# Changes to a helical minibinder against D,D-heptose 1,7-bisphosphate phosphatase

Target, D,D-heptose 1,7-bisphosphate phosphatase: MGEMQAVFIDRDGTLGGTGHFIHPRDFTLYPRALEAIALLKGSGLRIFAFTNQHRIARGEAAIEEFEEQFRTYGFDQAYICPHSSEAGCACRKPGIGMLLQAAAEHGLDLARCAVIGDVGDTDMIAAHRAGALKILVRTGWGEGSLTEFKHRWPDIEPDYIAAEIWEAARYLINR

Starting minibinder, 65 residues: QTPNEIMDEIAEILLEIALKLRDKYKKAGDKRKLEIAIKFIAIFKDYLKTGKMDYEELEKTLKMV

Predicted starting complex, target first:
């Protein structure tokens, strides 16, 4: 079929941490997260970060700190919404503004891209709206997204459910 | 440490407690207390993800206790 072009990966609850904000200087990756990124890069996928970070608008972190963090992890580029939830911006998930920007900048067909995230009502809705492959991880808020919060995204199913980012990466390279 | 940072730390503690109570009441089959725990989880999860505290829902949930 059409070859997969890129993967968009959420930070909080997907690569590491707890599922909500942790400052880049305090953020801890899950054990195999870097190995997962290396696997995806080795397969020829471009790798983009895809994250809402409202604490930037509060002055609690700088966007450059996130950008450097993702660069250090081996991401090709980071797409970061820095706005408060009340700003009405075009970029905040479950909106697809960050995905559209990446597609324009990198010549992507979003139907040939994947999204990996832990939150159904942001990551999976955004992926669905964009026509991208939907991979939910059970880390962070992933279990809750599938159970007590499923009602927040009732007409959408993930294309794949992975225990964590390593399994998600393995699925992508073997499909 | 700013007032927002203090509130975030308190919300993290309350979320952790709510998650443990959900597991406890799910195992015990206590549907009423399970519902209350899930409502607290939603309030604090949404706050920590967005910075917006739903005070109306918080007040309603506290009255269920």
């Amino acid at each position: 079929m059409g070859e997969m072009q890129a993967v968009f990966i959420d930070r909080d609850g997907t690569l590491g941490g707890t599922g909500h904000f942790i400052h880049p200087r305090d953020f801890t990756l899950y054990p195999r997260a870097l190995e997962a990124i290396a696997l995806l890069k080795g397969s020829g996928l471009r790798i983009f970060a895809f994250t809402n970070q409202h604490r930037i608008a509060r002055g609690e972190a700088a966007i450059e700190e996130f950008e450097e963090q993702f660069r250090t992890y081996g991401f090709d580029q980071a797409y970061i919404c820095p706005h408060s939830s009340e700003a009405g911006c075009a970029c905040r998930k479950p909106g697809i503004g960050m995905l559209l920007q990446a597609a324009a900048e990198h010549g992507l067909d979003l139907a040939r891209c994947a999204v990996i995230g832990d939150v159904g009502d942001t990551d999976m809705i955004a992926a669905h709206r964009a026509g991208a492959l939907k991979i939910l991880v059970r880390t962070g808020w992933g279990e809750g997204s599938l159970t007590e919060f499923k009602h927040r995204w009732p007409d959408i199913e993930p294309d794949y459910i992975a225990a964590e980012i390593w399994e998600a990466a393995r699925y992508l390279i073997n499909r | 440490q700013t007032p927002n940072e203090i509130m975030d730390e308190i919300a993290e503690i309350l979320l952790e407690i709510a998650l443990k109570l959900r597991d406890k009441y799910k195992k015990a089959g206590d549907k009423r207390k399970l519902e209350i725990a899930i409502k607290f989880i939603a309030i604090f999860k949404d706050y920590l993800k967005t910075g917006k505290m739903d005070y109306e829902e918080l007040e309603k949930t506290l009255k269920m206790v």

The site was made largely of target loops. In one part, the aromatic target residues W141 and F149, with E148 and R152 beside them, met side chains from binder helices 1 and 2. In another, target R55, R58 and E60 faced the beginning of helix 1. The end of helix 2 and the loop after it lay against target G19, H20, H54 and S85.

All structures and changes in binding described here were computed, not measured. Each trial was made from and compared with the best design so far, called the parent.

## Trial 1: D8R

Binder D8, in helix 1, lay against target R55 and formed salt bridges with R55 and R58, close to the like charge of E60. Changing it to arginine greatly reduced predicted binding. The variant could not be placed reliably on the target, probably because the change removed both salt bridges and brought a positive charge up to two arginines.

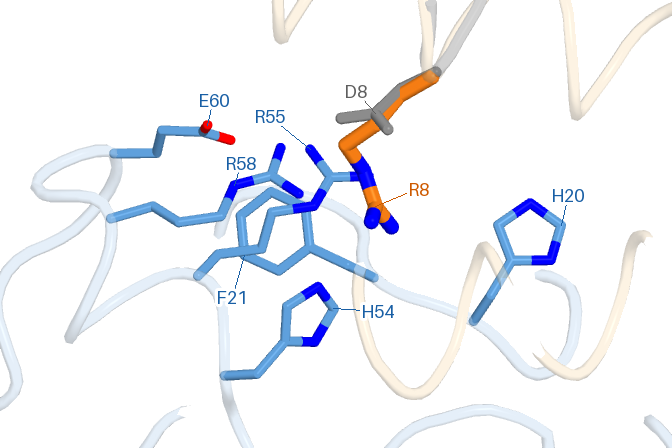
D8R laid onto the parent's pose, with the old side chain gray, the new one orange and target residues, including R55, R58 and E60, blue. Here and below, any dashes link polar atoms that lie close in one sampled model; the text counts only contacts that most of the models share.

## Trial 2: E12R and I38T

Binder E12, in helix 1, only grazed target H20 and F21, while I38, in helix 2, rested on target E148. With arginine and threonine in their places, the design ranked lower. T38 kept the contact, but R12 came near target R55. Charge repulsion was a plausible cost, although the smaller, more polar threonine may also have contributed.

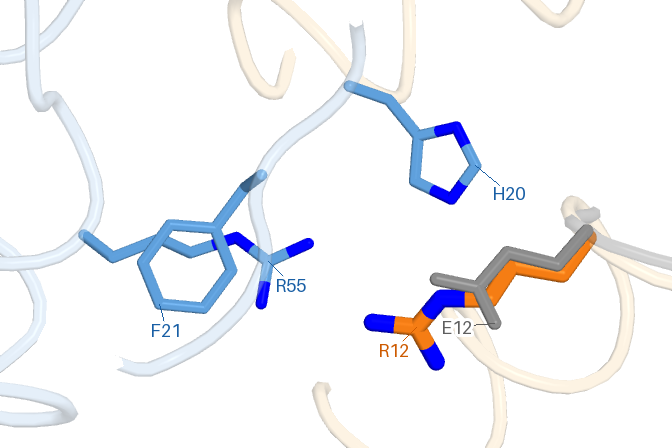
E12R with target H20, F21 and R55.

## Trial 3: R22K and K49S

In helix 1, binder R22 formed a salt bridge with target E148. In helix 2, K49 leaned on target H20, hydrogen-bonded to the backbone of G19 and made a backbone hydrogen bond with H54. R22K and K49S together were predicted to stabilize the complex, and the variant became the parent.

K22 kept the salt bridge. S49 gave up G19 and H20 but made backbone hydrogen bonds with both H54 and R92 of the target. The added bond may have helped, though this trial could not separate the two changes.

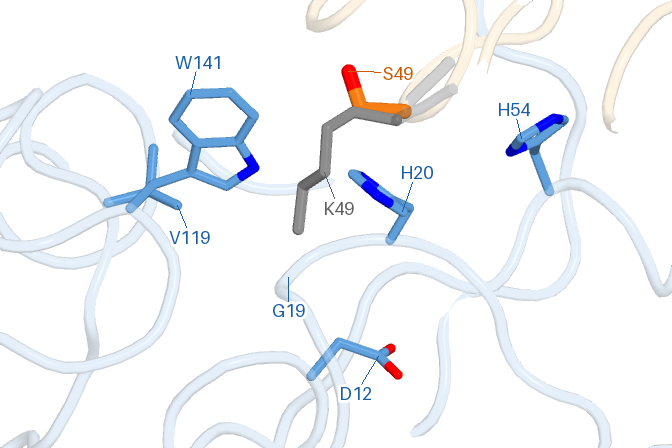
K49S with target residues including G19, H20 and H54.

## Trial 4: E12K and K45Q

Binder E12, which brushed target H20 and R55, became lysine. K45 in helix 2, which lay across target W141 and F149 near the positive R152, became glutamine. The pair scored below the parent.

K12 scarcely reached target F21, and Q45 kept W141 but lost F149. Binder L19 gained contact with W141, and I38 with F149. Lysine's long chain at 45 may have been worth more than relief from repulsion, or a positive charge at 12 may again have been unwelcome.

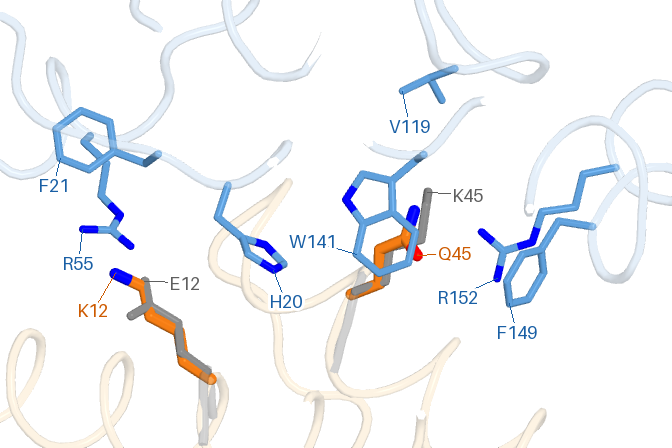
K45Q and E12K with target residues including H20, F21, W141 and F149.

## Trial 5: N4Y and D8A

Two changes fell early in helix 1: tyrosine replaced N4, which rested against target R58, and alanine replaced D8, the partner of target R55 and R58. The variant ranked far lower, and no dependable binding mode emerged. Alanine cannot form salt bridges, which offered a likely explanation, but the bulk of tyrosine could also have interfered.

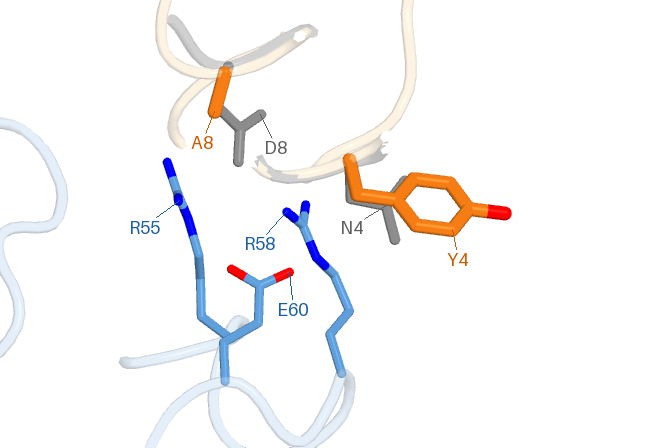
D8A and N4Y laid onto the parent's pose, with target R55, R58 and E60.

## Trial 6: S49K

Binder S49, with its backbone hydrogen bonds to target H54 and R92, was changed back to lysine. Predicted binding was reduced, so the parent kept serine. K49 recovered target G19 and H20 and held H54, but lost R92. In this background serine was the better residue, perhaps because it let the end of the helix settle toward R92.

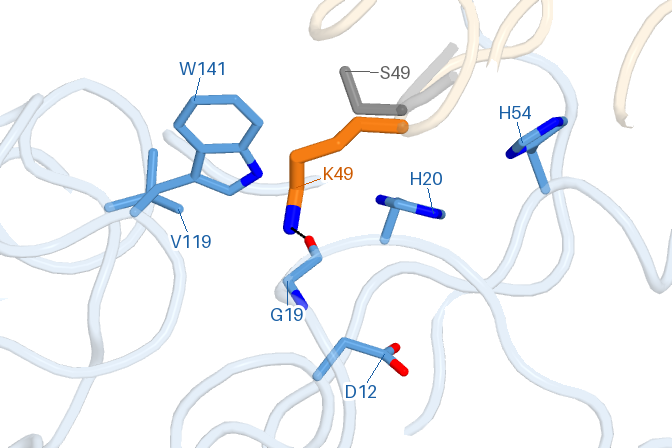
S49K with target residues including G19, H20 and H54.

## Trial 7: K45V and D46E

These neighbours in helix 2 had different partners: K45 covered target W141 and F149, and D46 formed a salt bridge with target R152. Changing them to valine and glutamate was predicted to destabilize the complex severely. The binder's placement was too uncertain to read contacts from. Valine is short and favors helices less than lysine does, and the longer acid may have fitted R152 poorly.

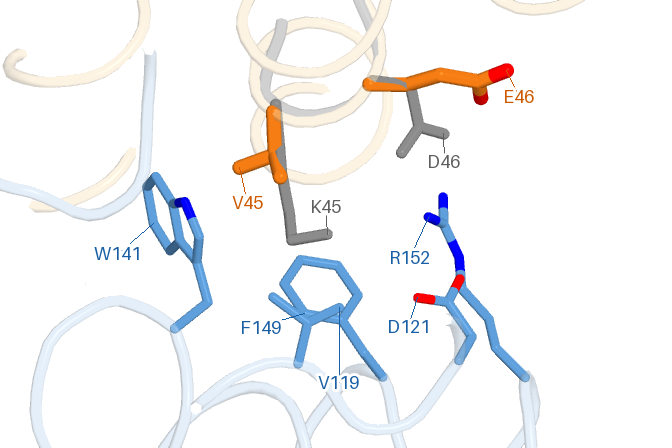
K45V and D46E with target residues including W141, F149 and R152.

## Trial 8: K45V and K52Y

Valine again replaced binder K45 over target W141 and F149, now with tyrosine replacing K52, a loop residue in glancing contact with target S85 and E86. The design scored far below the parent.

V45 reached W141 but not F149, while Y52 settled against target E86 and binder L19 met W141. Two large losses sharing K45V cast suspicion on the short, branched valine, though it was never tried alone.

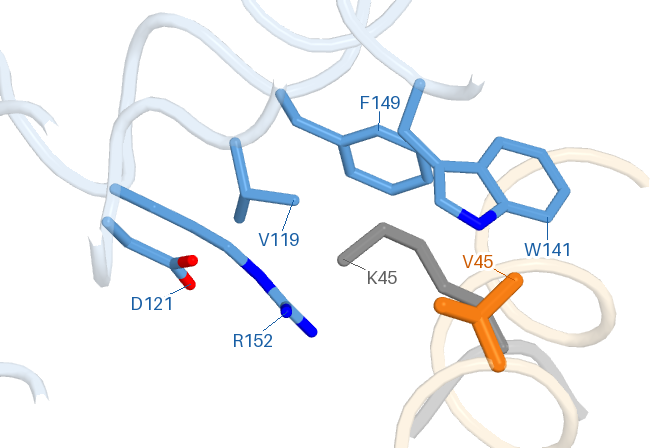
K45V with target V119, D121, W141, F149 and R152.

## Trial 9: E5A

Binder E5, early in helix 1, held its negative charge close to target E60. Alanine here improved predicted binding and was carried forward. A5 made only marginal contact with target R58, so the gain probably came from removing the repulsion, perhaps helped by alanine's preference for helices.

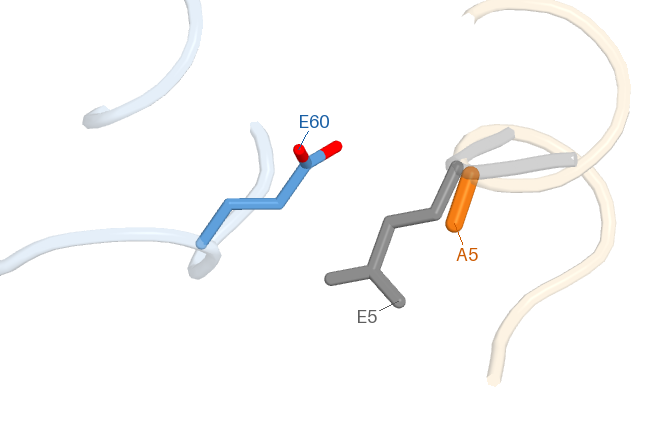
E5A with target E60.

## Trial 10: L15H

Histidine replaced binder L15, which sat against target W141 from helix 1. The variant ranked far below the parent. H15 still touched the tryptophan, but binder T50 lost its backbone hydrogen bond with target S85. A flat, polar ring probably suited W141 less well than leucine did, and the distant loss suggested that the binder had shifted.

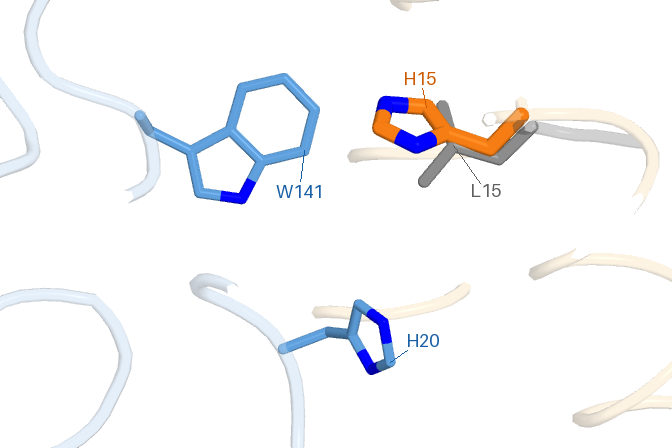
L15H with target H20 and W141.

## Trial 11: D8W and G51D

Binder D8, paired with target R55 and R58, became tryptophan, and loop residue G51, which made a backbone hydrogen bond with target H54, became aspartate. Together they reduced predicted binding.

W8 lay against H54 and R55. D51 hydrogen-bonded to H54 and rested on R58, forming a salt bridge with it. These contacts may have partly replaced those of D8, which would explain a milder loss than in the earlier trials at position 8.

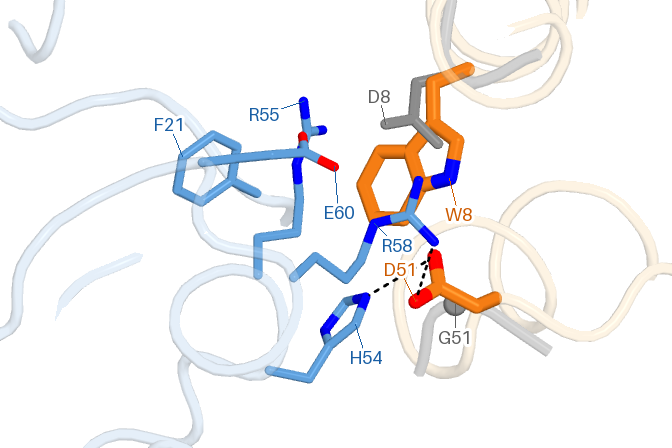
D8W and G51D with target residues including H54, R55 and R58.

## Trial 12: K22Q and L48P

Glutamine replaced binder K22, the salt-bridge partner of target E148, and proline replaced L48, which touched target H20 from helix 2. Predicted binding fell sharply, and the complex had no trustworthy arrangement. Proline lacks the amide hydrogen that a helix uses and may have distorted helix 2, while glutamine removed the charge that paired with E148.

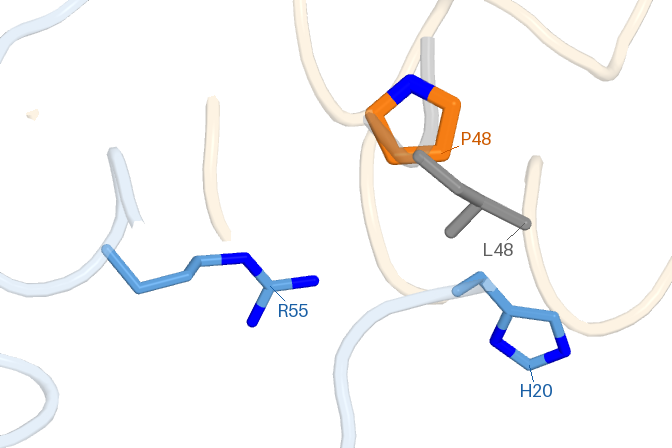
L48P with target H20 and R55.

## Trial 13: A5Q and S49K

Binder A5, just within reach of target R58, became glutamine, and S49, with backbone hydrogen bonds to target H54 and R92, returned to lysine. This combination scored above the parent and replaced it.

Q5 only skimmed target R58 and E60. K49 bonded to the backbone of target G19 and kept H54 but not R92, and binder T50 no longer nestled against target S85. The contacts did not readily explain the gain. Since S49K alone had ranked lower with glutamate at position 5, either glutamine outweighed its cost or its effect depended on the background.

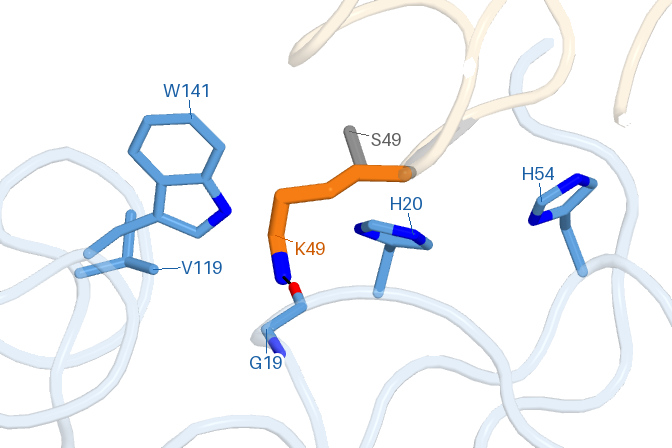
S49K with target G19, H20, H54, V119 and W141.

## Trial 14: N4E and K45Q

Binder N4, against target R58, was changed to glutamate, and K45, across target W141 and F149, to glutamine. The changes were predicted to destabilize the complex.

Despite its opposite charge, E4 hardly met R58. Q45 lay on W141 and hydrogen-bonded to it but left F149. Binder I41 lost W141, while I38 gained F149. Poorer packing at either part of the site could have accounted for the result.

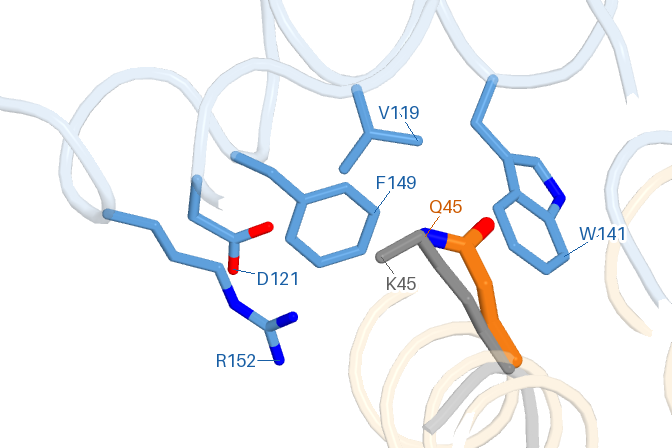
K45Q with target residues including W141, F149 and R152.

## Trial 15: I41Q and K45M

Binder I41 and K45, a turn apart in helix 2, both contacted target W141 and F149. With glutamine at 41 and methionine at 45, the design ranked lower.

M45 kept both rings, whereas Q41 kept only F149. Binder L19 picked up W141, and I38 picked up F149. A polar amide in this hydrophobic patch was a likely cost, although a penalty for methionine could not be excluded.

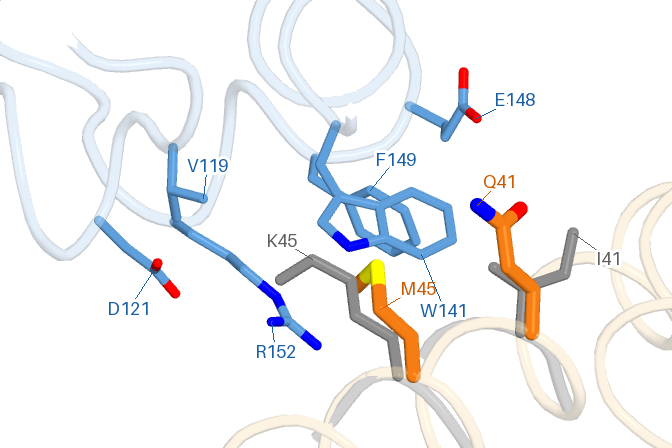
K45M and I41Q with target residues including W141, E148 and F149.

## Trial 16: L15H and T50H

Histidines replaced binder L15, against target W141, and T50, which made a backbone hydrogen bond with target S85 from the end of helix 2. Predicted binding was greatly reduced. H15 stayed on W141, and H50 kept the S85 bond and added one to target R92. L15H had caused a large loss alone and probably dominated here, leaving the value of T50H unknown.

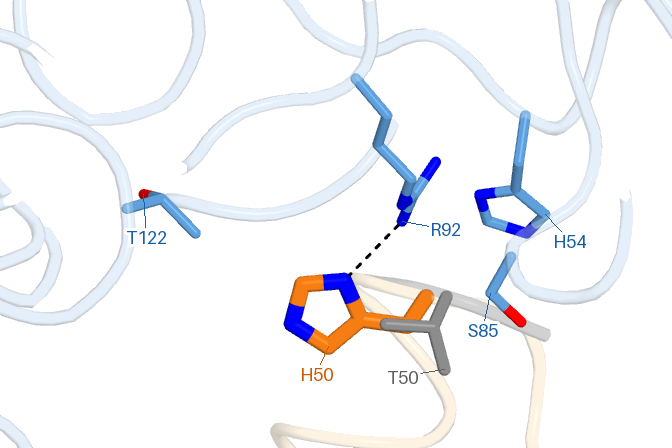
T50H with target H54, S85, R92 and T122.

## Trial 17: D8T

Threonine took the place of binder D8, which bridged target R55 and R58. The variant scored below the parent. T8 made only faint contact with the two arginines. Removing the acid also removed a like charge near target E60, but that apparently did not repay the lost salt bridges.

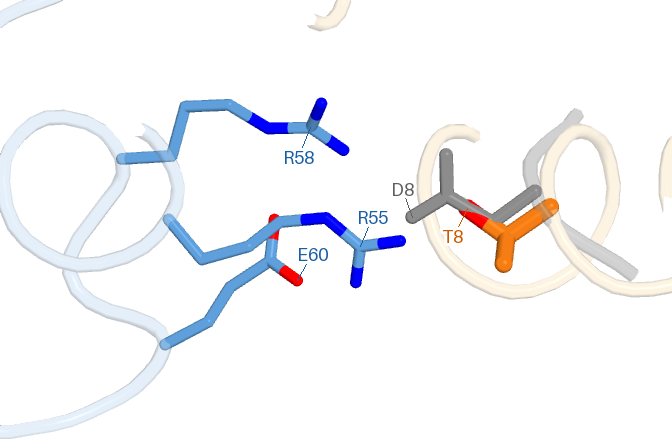
D8T with target R55, R58 and E60.

## Trial 18: L15I and K22R

In helix 1, L15, against target W141, became isoleucine, and K22, paired with target E148, reverted to arginine. The design ranked lower, and the parent was retained. Both interactions survived, so the contacts gave no clear explanation. Isoleucine branches closer to the backbone and may have fitted the tryptophan less well, or lysine may have suited position 22 better.

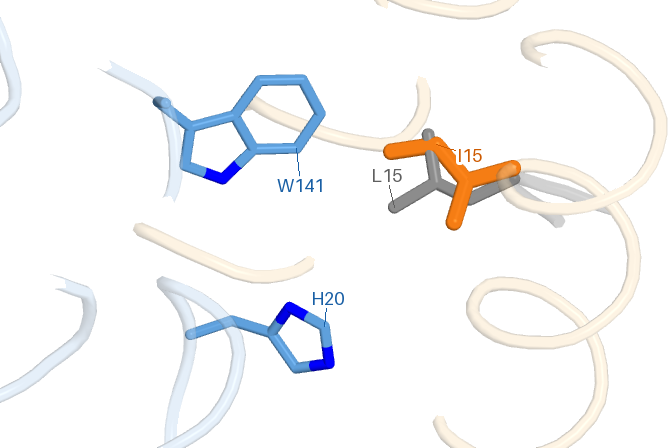
L15I with target H20 and W141.

## The best design and what the target favors

The best design was the variant from trial 13: QTPNQIMDEIAEILLEIALKLKDKYKKAGDKRKLEIAIKFIAIFKDYLKTGKMDYEELEKTLKMV

It ranked far above the start, and its interface was predicted with confidence. It differed only by E5Q and R22K, since position 49 had returned to lysine.

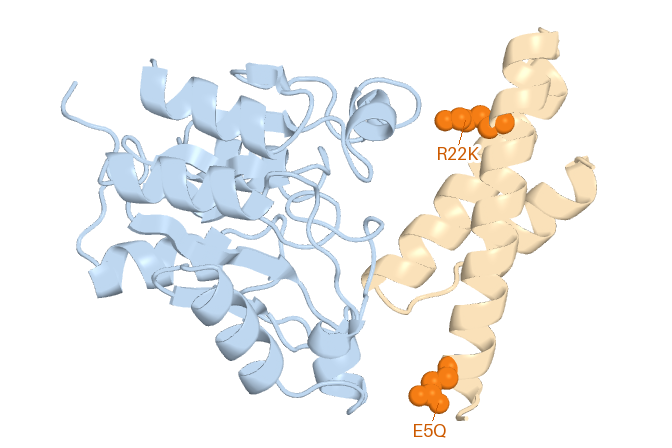
The final complex, with the target pale blue, the binder pale orange and the side chains that differ from the start as orange spheres.

At target R55 and R58, the predictions favored aspartate at binder position 8, with asparagine at 4 and a neutral residue at 5, near target E60. Every variant lacking D8 ranked lower. The best design also paired binder K22 with target E148 and binder D46 with target R152, though neither position was changed alone.

At target W141 and F149, the predictions favored aliphatic surface from binder L15, I41 and the long chain of K45, with A42 and I38 alongside. The evidence was most direct for L15. Every replacement of K45 ranked lower despite its nearness to target R152, but each came with a second change. Around the end of helix 2, binder L48 met target H20 and positions 49 to 51 made backbone hydrogen bonds, with either serine or lysine at 49 appearing in improved designs.

The predictions argued against a positive charge at binder position 8, an acid at 5 and histidine at 15. On the weaker evidence of paired changes, they also disfavored a positive charge at 12, a polar residue at 41, valine at 45 and proline within helix 2.